The binder covered a patch of Mortierellaceae thioredoxin made mostly of loops, where a tryptophan and a short, largely nonpolar stretch lay alongside a cluster of acidic residues and an arginine. Everything said here about binding was drawn from computed structures and outcomes, not from measurements.

Target sequence: MSPARSFQSSARFLNGQVHDASDDTFQKLISVKETVIVDFHANWCRPCHMLDPIIRDAVKSTSGTTLVRVDVDECPKTAAKYSIASIPAVFALKNGDVAGKFVGALPKNAVKEFVESHATKA

Starting minibinder, 89 residues: ESSSKLYKAMEYFLFSAMSKFARKIKKVIKSKDPNAKKKARKLLDELDDLIEELEKEIDKSGIKSEEFVESLEDFREYAEKKLNKFLNR

Modelled complex:
């Protein structure tokens, strides 16, 4: 099957990796050199479902970014750490620090601009 | 503006209440408690009470928001589907 781990050093083709976090895996997933786009969501949140394909596409098309999805109902510790009080909430993390965020669903172009503006430059 | 602050306060309140209830559902469904189905049936009743309470808080706030009403309906539908699927196992 796919040796995806051996290909992850090929940044151009491996940009836009999408990970579903747990409270146990979140810290490892954000401990990378690329900007991590974190999408806090829940299954009962209709705006979250509308945002999901938009943010996946933006991250996939933007070098220097990855996507970590956090289900607030599965990851209450992580949601609490970031003081999540409304969803969808999207953070850009650089070297583990919050570089930017937005709350609520945004149009496709606004999401793309957010992701691009925070991407790690080569 | 005071109406914007009230809207965000209500949004936070609704989100917190629905999220707390969703976690309660998850805990019951994932438990190995032999009374889990009985607890799930009680959660269906509690869901009705929760929705009624949240609707009262929206009315008390004076905010006329189709988004708040839609969110409650989406949550009710999600919660009922989740609990009934578990009960039919």
């Amino acid at each position: 099957m796919s040796p995806a781990r051996s290909f992850q050093s090929s940044a151009r083709f491996l940009n836009g990796q999408v990970h579903d976090a747990s409270d146990d895996t979140f810290q490892k997933l954000i401990s990378v050199k690329e900007t991590v786009i974190v999408d806090f969501h829940a299954n009962w949140c209709r705006p979250c479902h509308m945002l999901d394909p938009i943010i996946r596409d933006a991250v996939k098309s933007t070098s220097g970014t990855t996507l970590v999805r956090v289900d607030v109902d599965e990851c209450p510790k992580t949601a609490a750490k970031y003081s999540i009080a409304s969803i969808p909430a999207v953070f850009a993390l650089k070297n583990g620090d919050v570089a930017g965020k937005f709350v609520g669903a945004l149009p496709k172009n606004a999401v793309k601009e957010f992701v691009e503006s925070h991407a790690t430059k080569a | 503006e005071s109406s914007s602050k009230l809207y965000k306060a209500m949004e936070y309140f609704l989100f917190s209440a629905m999220s707390k209830f969703a976690r309660k559902i998850k805990k019951v469904i994932k438990s190995k408690d032999p009374n889990a189905k009985k607890k799930a049936r009680k959660l269906l009743d509690e869901l009705d009470d929760l929705i009624e309470e949240l609707e009262k808080e929206i009315d008390k706030s004076g905010i006329k928001s189709e988004e708040f009403v839609e969110s409650l309906e989406d949550f009710r539908e999600y919660a009922e589907k989740k609990l009934n699927k578990f009960l039919n196992r």

The binder met this surface with helices 1 and 3. On helix 1, F15 rested against target W44, I84, A85 and I87, with M18 also on W44 and Y12 on A85. Binder E11 and S19 hydrogen-bonded to target S86 and D73, respectively, and binder K26 and K30 formed salt bridges with target E74. On helix 3, F75 and Y78 lay against target W44, while E70 and D74 paired with target R46. Each round mutated the template, meaning the best design up to that point.

## Round 1

Mutating F to P at position 15, R to E at position 23 and Y to E at position 78 gave a design that underperformed in silico. Binder F15 and Y78 had both touched target W44, and R23 had grazed target D73, but the variant could not be placed reliably. Proline in a helix, the loss of two rings and a new acid near D73 were all plausible causes. The starting design remained the template.

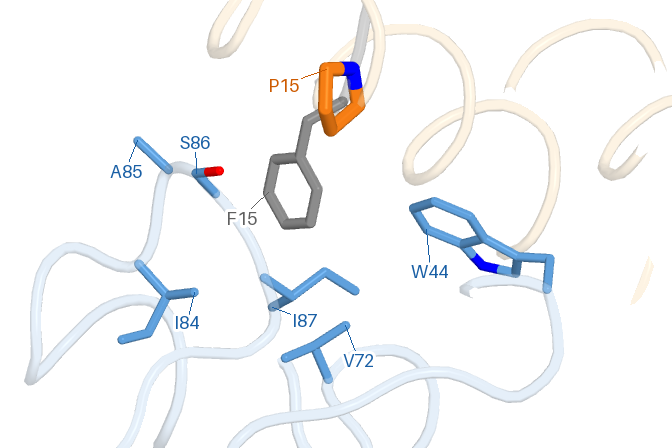
F to P at position 15, overlaid on the earlier pose, with the old side chain gray, the new one orange and target W44, V72 and I84 to I87 blue. These views use one predicted model apiece and draw its polar contacts as dashes; the text counts only contacts that most of the models share.

## Round 2

A variant with A to S at position 22, K to R at position 39 and D to R at position 49 outperformed the template in silico. On helix 1, A22 had only brushed target W44 and D73, whereas S22 hydrogen-bonded to D73. Binder K26 also gained a salt bridge with target D71. The two helix 2 positions made no lasting contact, so a small hydroxyl meeting a carboxylate seemed the likeliest benefit, though it was not isolated. All three mutations were carried forward.

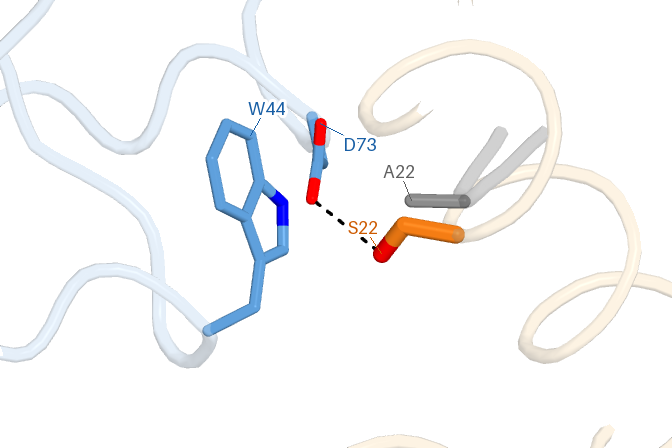
A to S at position 22, beside target W44 and D73.

## Round 3

Together, D to E at position 74 and F to D at position 75 were predicted to destabilize the complex severely. On helix 3, D74 had paired with target R46 and F75 had leaned on target W44; afterward, no dependable binding mode emerged. The first mutation kept its charge, so replacing a ring with an acid beside the tryptophan looked the more suspect. Neither was kept.

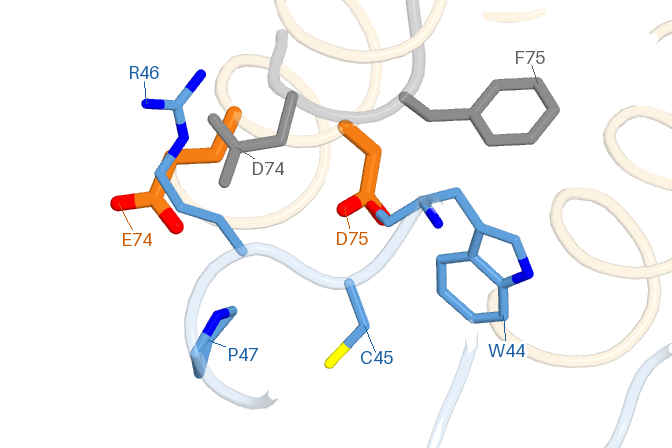
D to E at position 74 and F to D at position 75, with target W44, C45, R46 and P47.

## Round 4

With K to R at position 20 and S to A at position 22, the design underperformed in silico by a wide margin and was dropped. Position 20 stayed out of steady contact, while A22 lay against target W44 instead of bonding to D73. The binder shifted, and its K26 traded the salt bridge with target D71 for a hydrogen bond to the D73 backbone. The serine may have helped hold helix 1 in register.

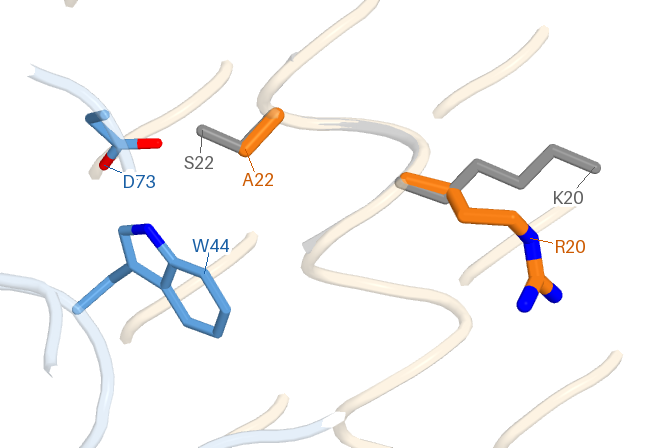
S to A at position 22 and K to R at position 20, with target W44 and D73 and the old binder overlaid on the new pose.

## Round 5

Three helix 1 mutations, E to H at position 11, S to D at position 19 and K to G at position 26, were predicted to destabilize the complex greatly. Binder E11 had touched target S86, S19 had bonded to D73, and K26 had bridged D71 and E74. The variant had no trustworthy placement and was rejected. Adding an acid and removing a base opposite the acidic cluster probably worked against it, and glycine may have loosened the helix.

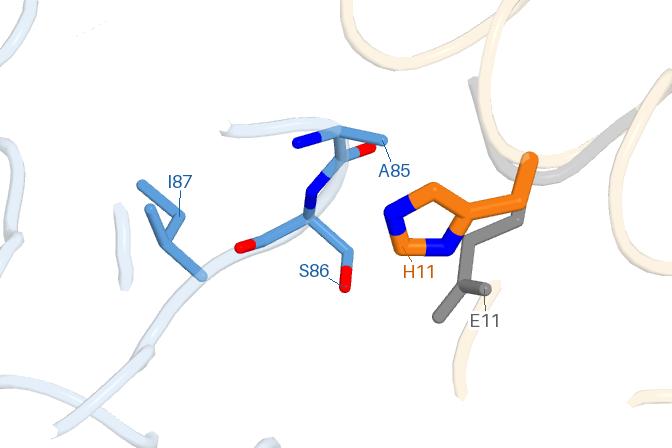
E to H at position 11, overlaid on the earlier pose, near target A85, S86 and I87.

## Round 6

The combination of F to Y at position 15, D to P at position 74 and F to L at position 75 heavily underperformed in silico. In the template, F15 nestled among target W44, V72 and I84 to I87, while binder D74 and F75 met target R46 and W44. How the variant would sit was uncertain. A hydroxyl in a nonpolar site, a proline in helix 3 or reduced cover for W44 could each have contributed. The template stood.

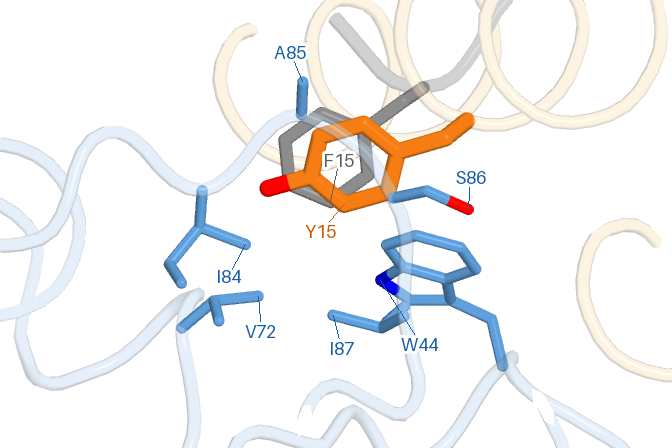
F to Y at position 15, among target W44, V72 and I84 to I87.

## Round 7

Changing S to R at position 22 and F to V at position 75 was predicted to be strongly destabilizing. The original residues had bonded to target D73 and rested on target W44, respectively, and the variant found no convincing fit. Arginine could in principle pair with D73 but may have been too bulky here, while valine offered W44 less surface. Both were discarded.

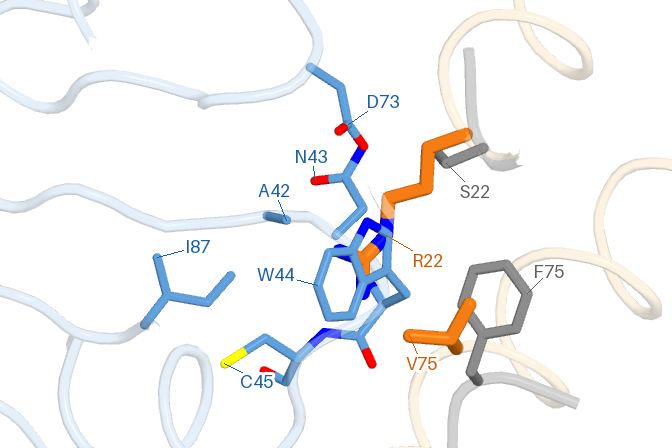
S to R at position 22 and F to V at position 75, overlaid on the earlier pose, with target residues including W44, D73 and I87.

## Round 8

A design carrying L to I at position 14 and S to A at position 22 underperformed in silico and was set aside. Neither residue at position 14 engaged the target consistently. A22 lost the hydrogen bond and only skimmed target W44 and D73. This second setback with alanine supported a role for the hydroxyl, although another mutation accompanied it each time.

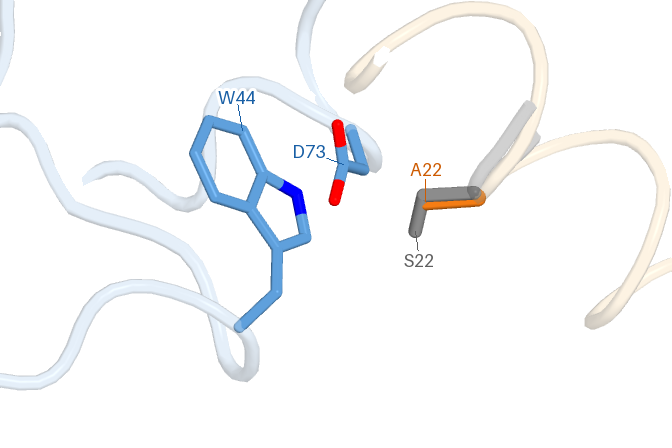
S to A at position 22, next to target W44 and D73.

## Round 9

On its own, K to R at position 30 was predicted to stabilize the complex. This helix 1 position formed a salt bridge with target E74 both before and after. Arginine's broad guanidinium group may have met the carboxylate with better geometry, though the contacts themselves showed no difference. R30 joined the template.

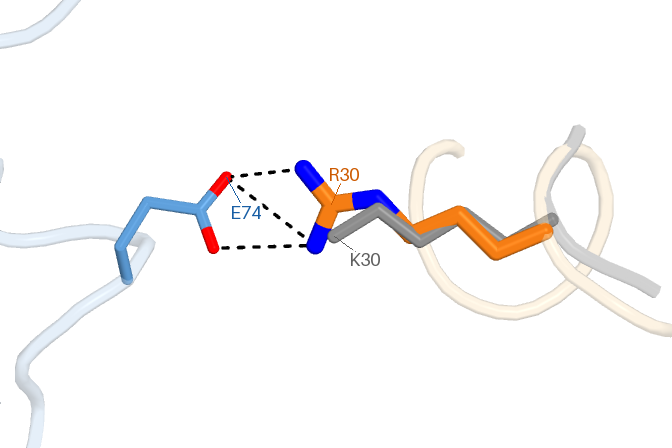
K to R at position 30, with target E74.

## Round 10

The single mutation of F to W at position 15 sharply underperformed in silico. Phenylalanine had fitted against target W44, V72 and the loop from I84 to I87, but with tryptophan the binder could not be positioned with any certainty. The larger ring probably exceeded the available space, suggesting that aromatic character alone was not enough. F15 stayed.

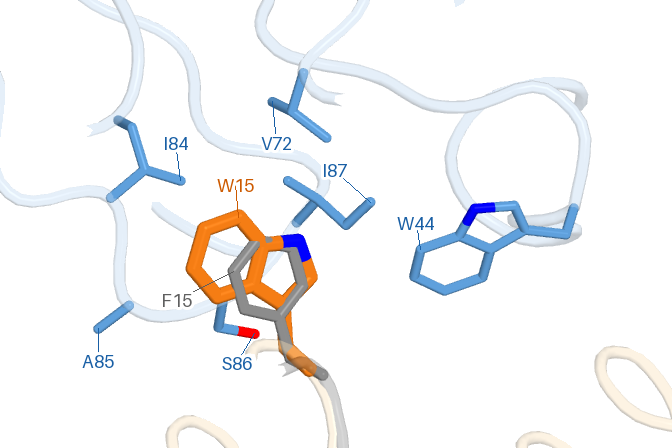
F to W at position 15, among target W44, V72 and I84 to I87.

## Round 11

For E to H at position 11, R to A at position 30 and D to T at position 74, the prediction was a large destabilization. The replaced residues had contacted target S86, E74 and R46, in that order, and no reliable complex was modelled without them. Removing a salt bridge from each contacting helix offered a reasonable explanation, though the histidine could not be cleared. None was retained.

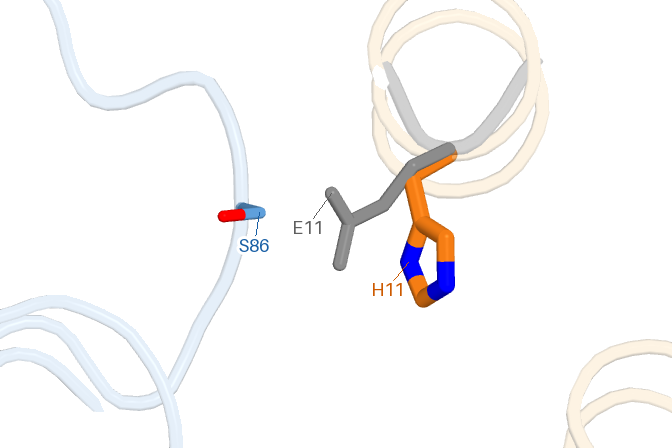
E to H at position 11, overlaid on the earlier pose, beside target S86.

## Round 12

Mutating E to Q at position 11, K to A at position 26 and D to N at position 74 made the design underperform markedly in silico. Q11 only grazed target S86 and its surroundings, A26 lost the bridges to target D71 and E74, and N74 touched target W44 instead of R46. The binder moved, also breaking the contact of its F15 with target V72 and those of S19 and R23 with target D73. The charge pairs may therefore have set its orientation. The template was unchanged.

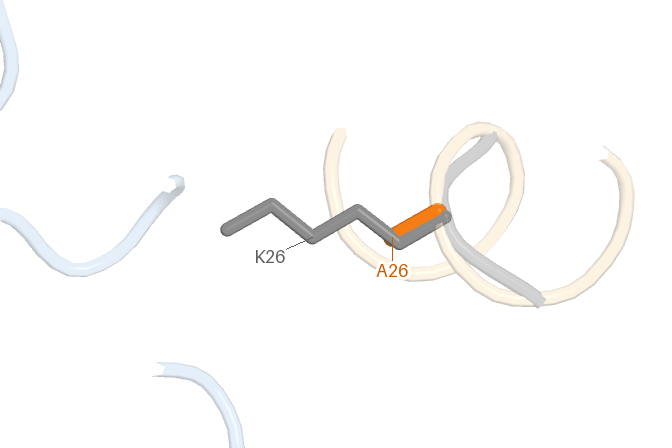
K to A at position 26, with the old binder overlaid on the new pose and no target residue near enough to draw.

## Round 13

The pairing of Y to K at position 12 with S to G at position 22 was predicted to destabilize the complex substantially and was not adopted. K12 still lay against target A85, as the tyrosine had, but G22 kept only a glancing contact with target D73. The missing hydrogen bond and glycine's poor helix propensity were possible causes, although this round could not separate the two mutations.

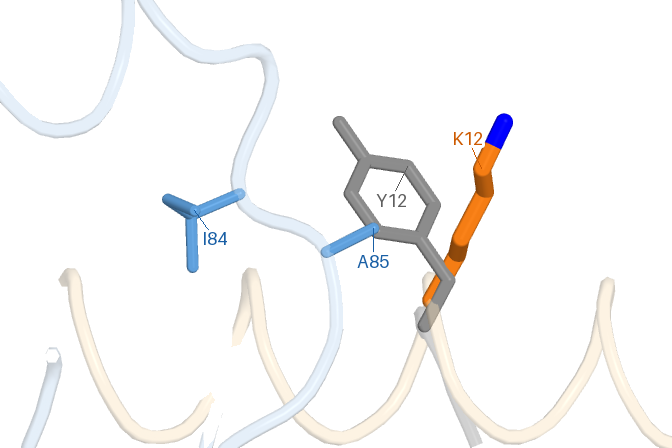
Y to K at position 12, near target I84 and A85.

## Round 14

A variant with R to M at position 23, D to L at position 74 and F to I at position 75 greatly underperformed in silico. In the template, these residues met target D73, R46 and W44, respectively; the variant's placement was unresolved. Aliphatic side chains presumably could not replace two complementary charges and a flat ring, and none was carried forward.

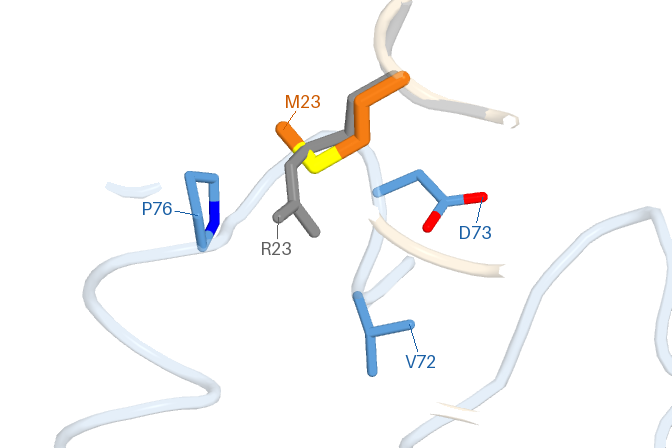
R to M at position 23, overlaid on the earlier pose, with target V72, D73 and P76.

## Round 15

Introducing E to A at position 11 and F to L at position 15 was predicted to destabilize the complex considerably. A11 merely brushed target A85 and S86, where glutamate had rested on S86. L15 still reached target W44, I84, A85 and I87 but no longer V72 or S86. The smaller side chains seemed to leave this region underfilled, with the share of each unknown. Both were rejected.

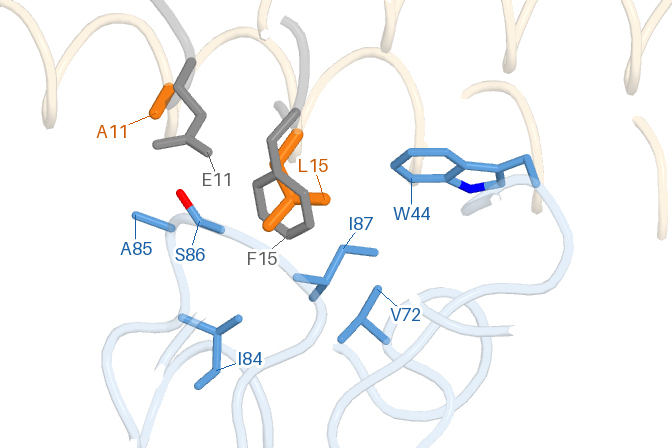
F to L at position 15 and E to A at position 11, with target W44, V72 and I84 to I87.

## Round 16

With S to Y at position 4 and K to E at position 82, the design outperformed the template in silico. Neither position, on helices 1 and 3 respectively, held a persistent target contact before or after, so the contacts did not explain the gain. An effect on the binder's own fold or charge was possible. Both mutations entered the template.

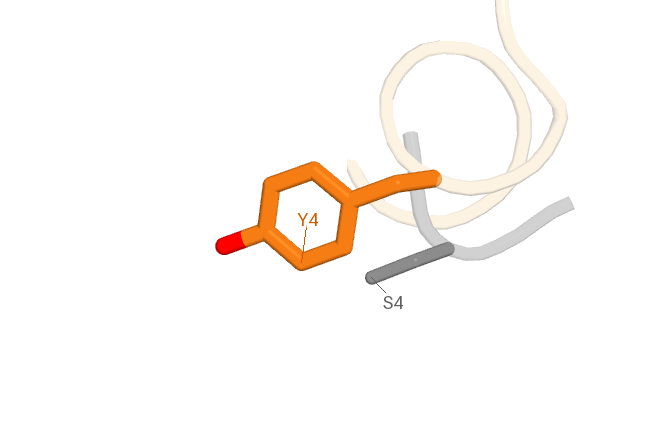
S to Y at position 4, with no target residue close enough to show.

## Round 17

Tried alone, Y to K at position 12 performed about level with the template in silico. Lysine preserved the contact with target A85, perhaps through its aliphatic stem, and binder E11 gained a hydrogen bond to target S86. This tolerance pointed to glycine as the main problem in round 13, albeit on an earlier template. Y12 was kept.

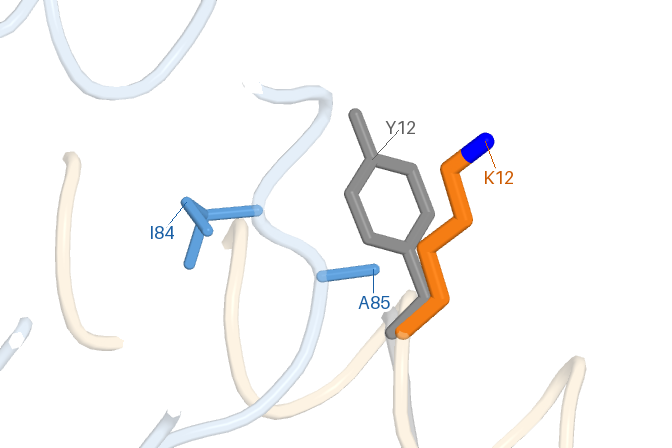
Y to K at position 12, beside target I84 and A85.

## Round 18

Changing S to L at position 16 left the predicted stability of the complex essentially unchanged. Although next to binder F15 in helix 1, neither side chain made regular contact with the target, so the added nonpolar surface apparently had nothing to cover. The template retained serine.

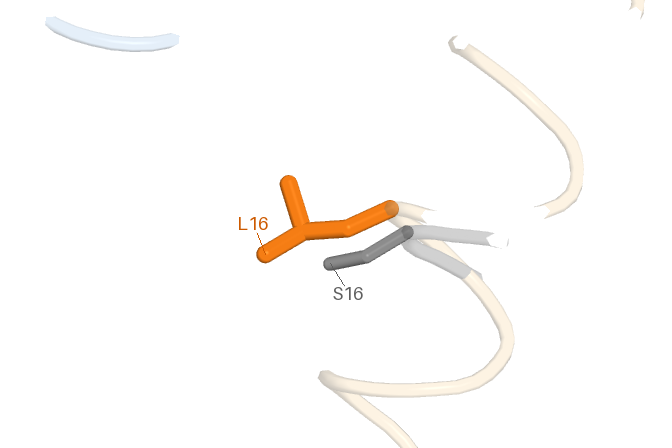
S to L at position 16, with no target residue within drawing range.

## Round 19

The lone mutation of R to K at position 23 was predicted to destabilize the complex strongly, and R23 stayed. Both residues lay against target D73 and both carried a positive charge, so the contacts did not account for the loss. Arginine's longer reach or flat guanidinium group may have mattered.

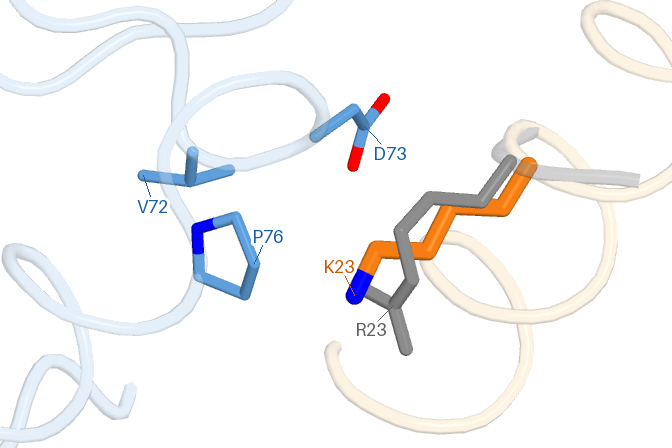
R to K at position 23, with target V72, D73 and P76.

## The resulting design

The best design was the template from round 16, which far outperformed the start in silico and had a confidently predicted interface. It differed from the start in carrying Y4, S22, R30, R39, R49 and E82.

Final sequence: ESSYKLYKAMEYFLFSAMSKFSRKIKKVIRSKDPNAKKRARKLLDELDRLIEELEKEIDKSGIKSEEFVESLEDFREYAEKELNKFLNR

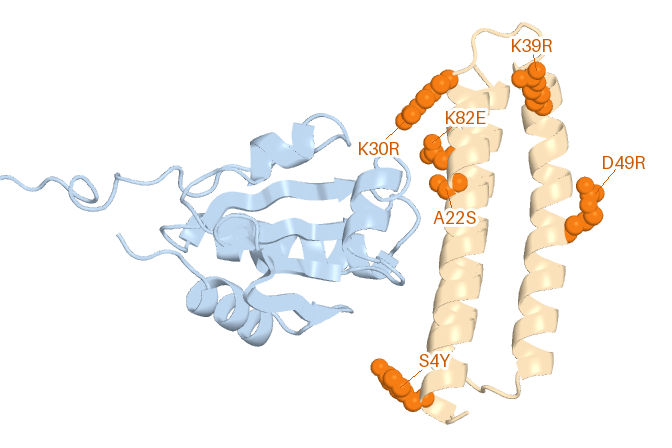
The whole final complex, with the target pale blue, the binder pale orange and side chains that differ from the start as orange spheres.

## What the predictions favored

At the nonpolar center, the predictions favored phenylalanine at binder position 15, against target W44, V72 and I84 to I87. Tryptophan fared poorly alone, as did leucine, tyrosine and proline alongside other mutations. Binder M18, F75 and Y78 completed the cover of W44, and every variant lacking F75 underperformed, though none isolated it.

Opposite target D71, D73 and E74, the preferred helix 1 carried small hydrogen-bonding residues, S19 and S22, followed by the basic R23, K26 and R30. Single mutations favored arginine over lysine at both 23 and 30. On helix 3, D74 supplied an acidic partner for target R46, with support only from combined mutations. Position 12 tolerated lysine, and position 16 leucine.

The predictions argued against resizing F15, stripping aromatic rings from around target W44, facing the acidic cluster with more acids, removing salt bridges, or placing proline or glycine in the contacting helices.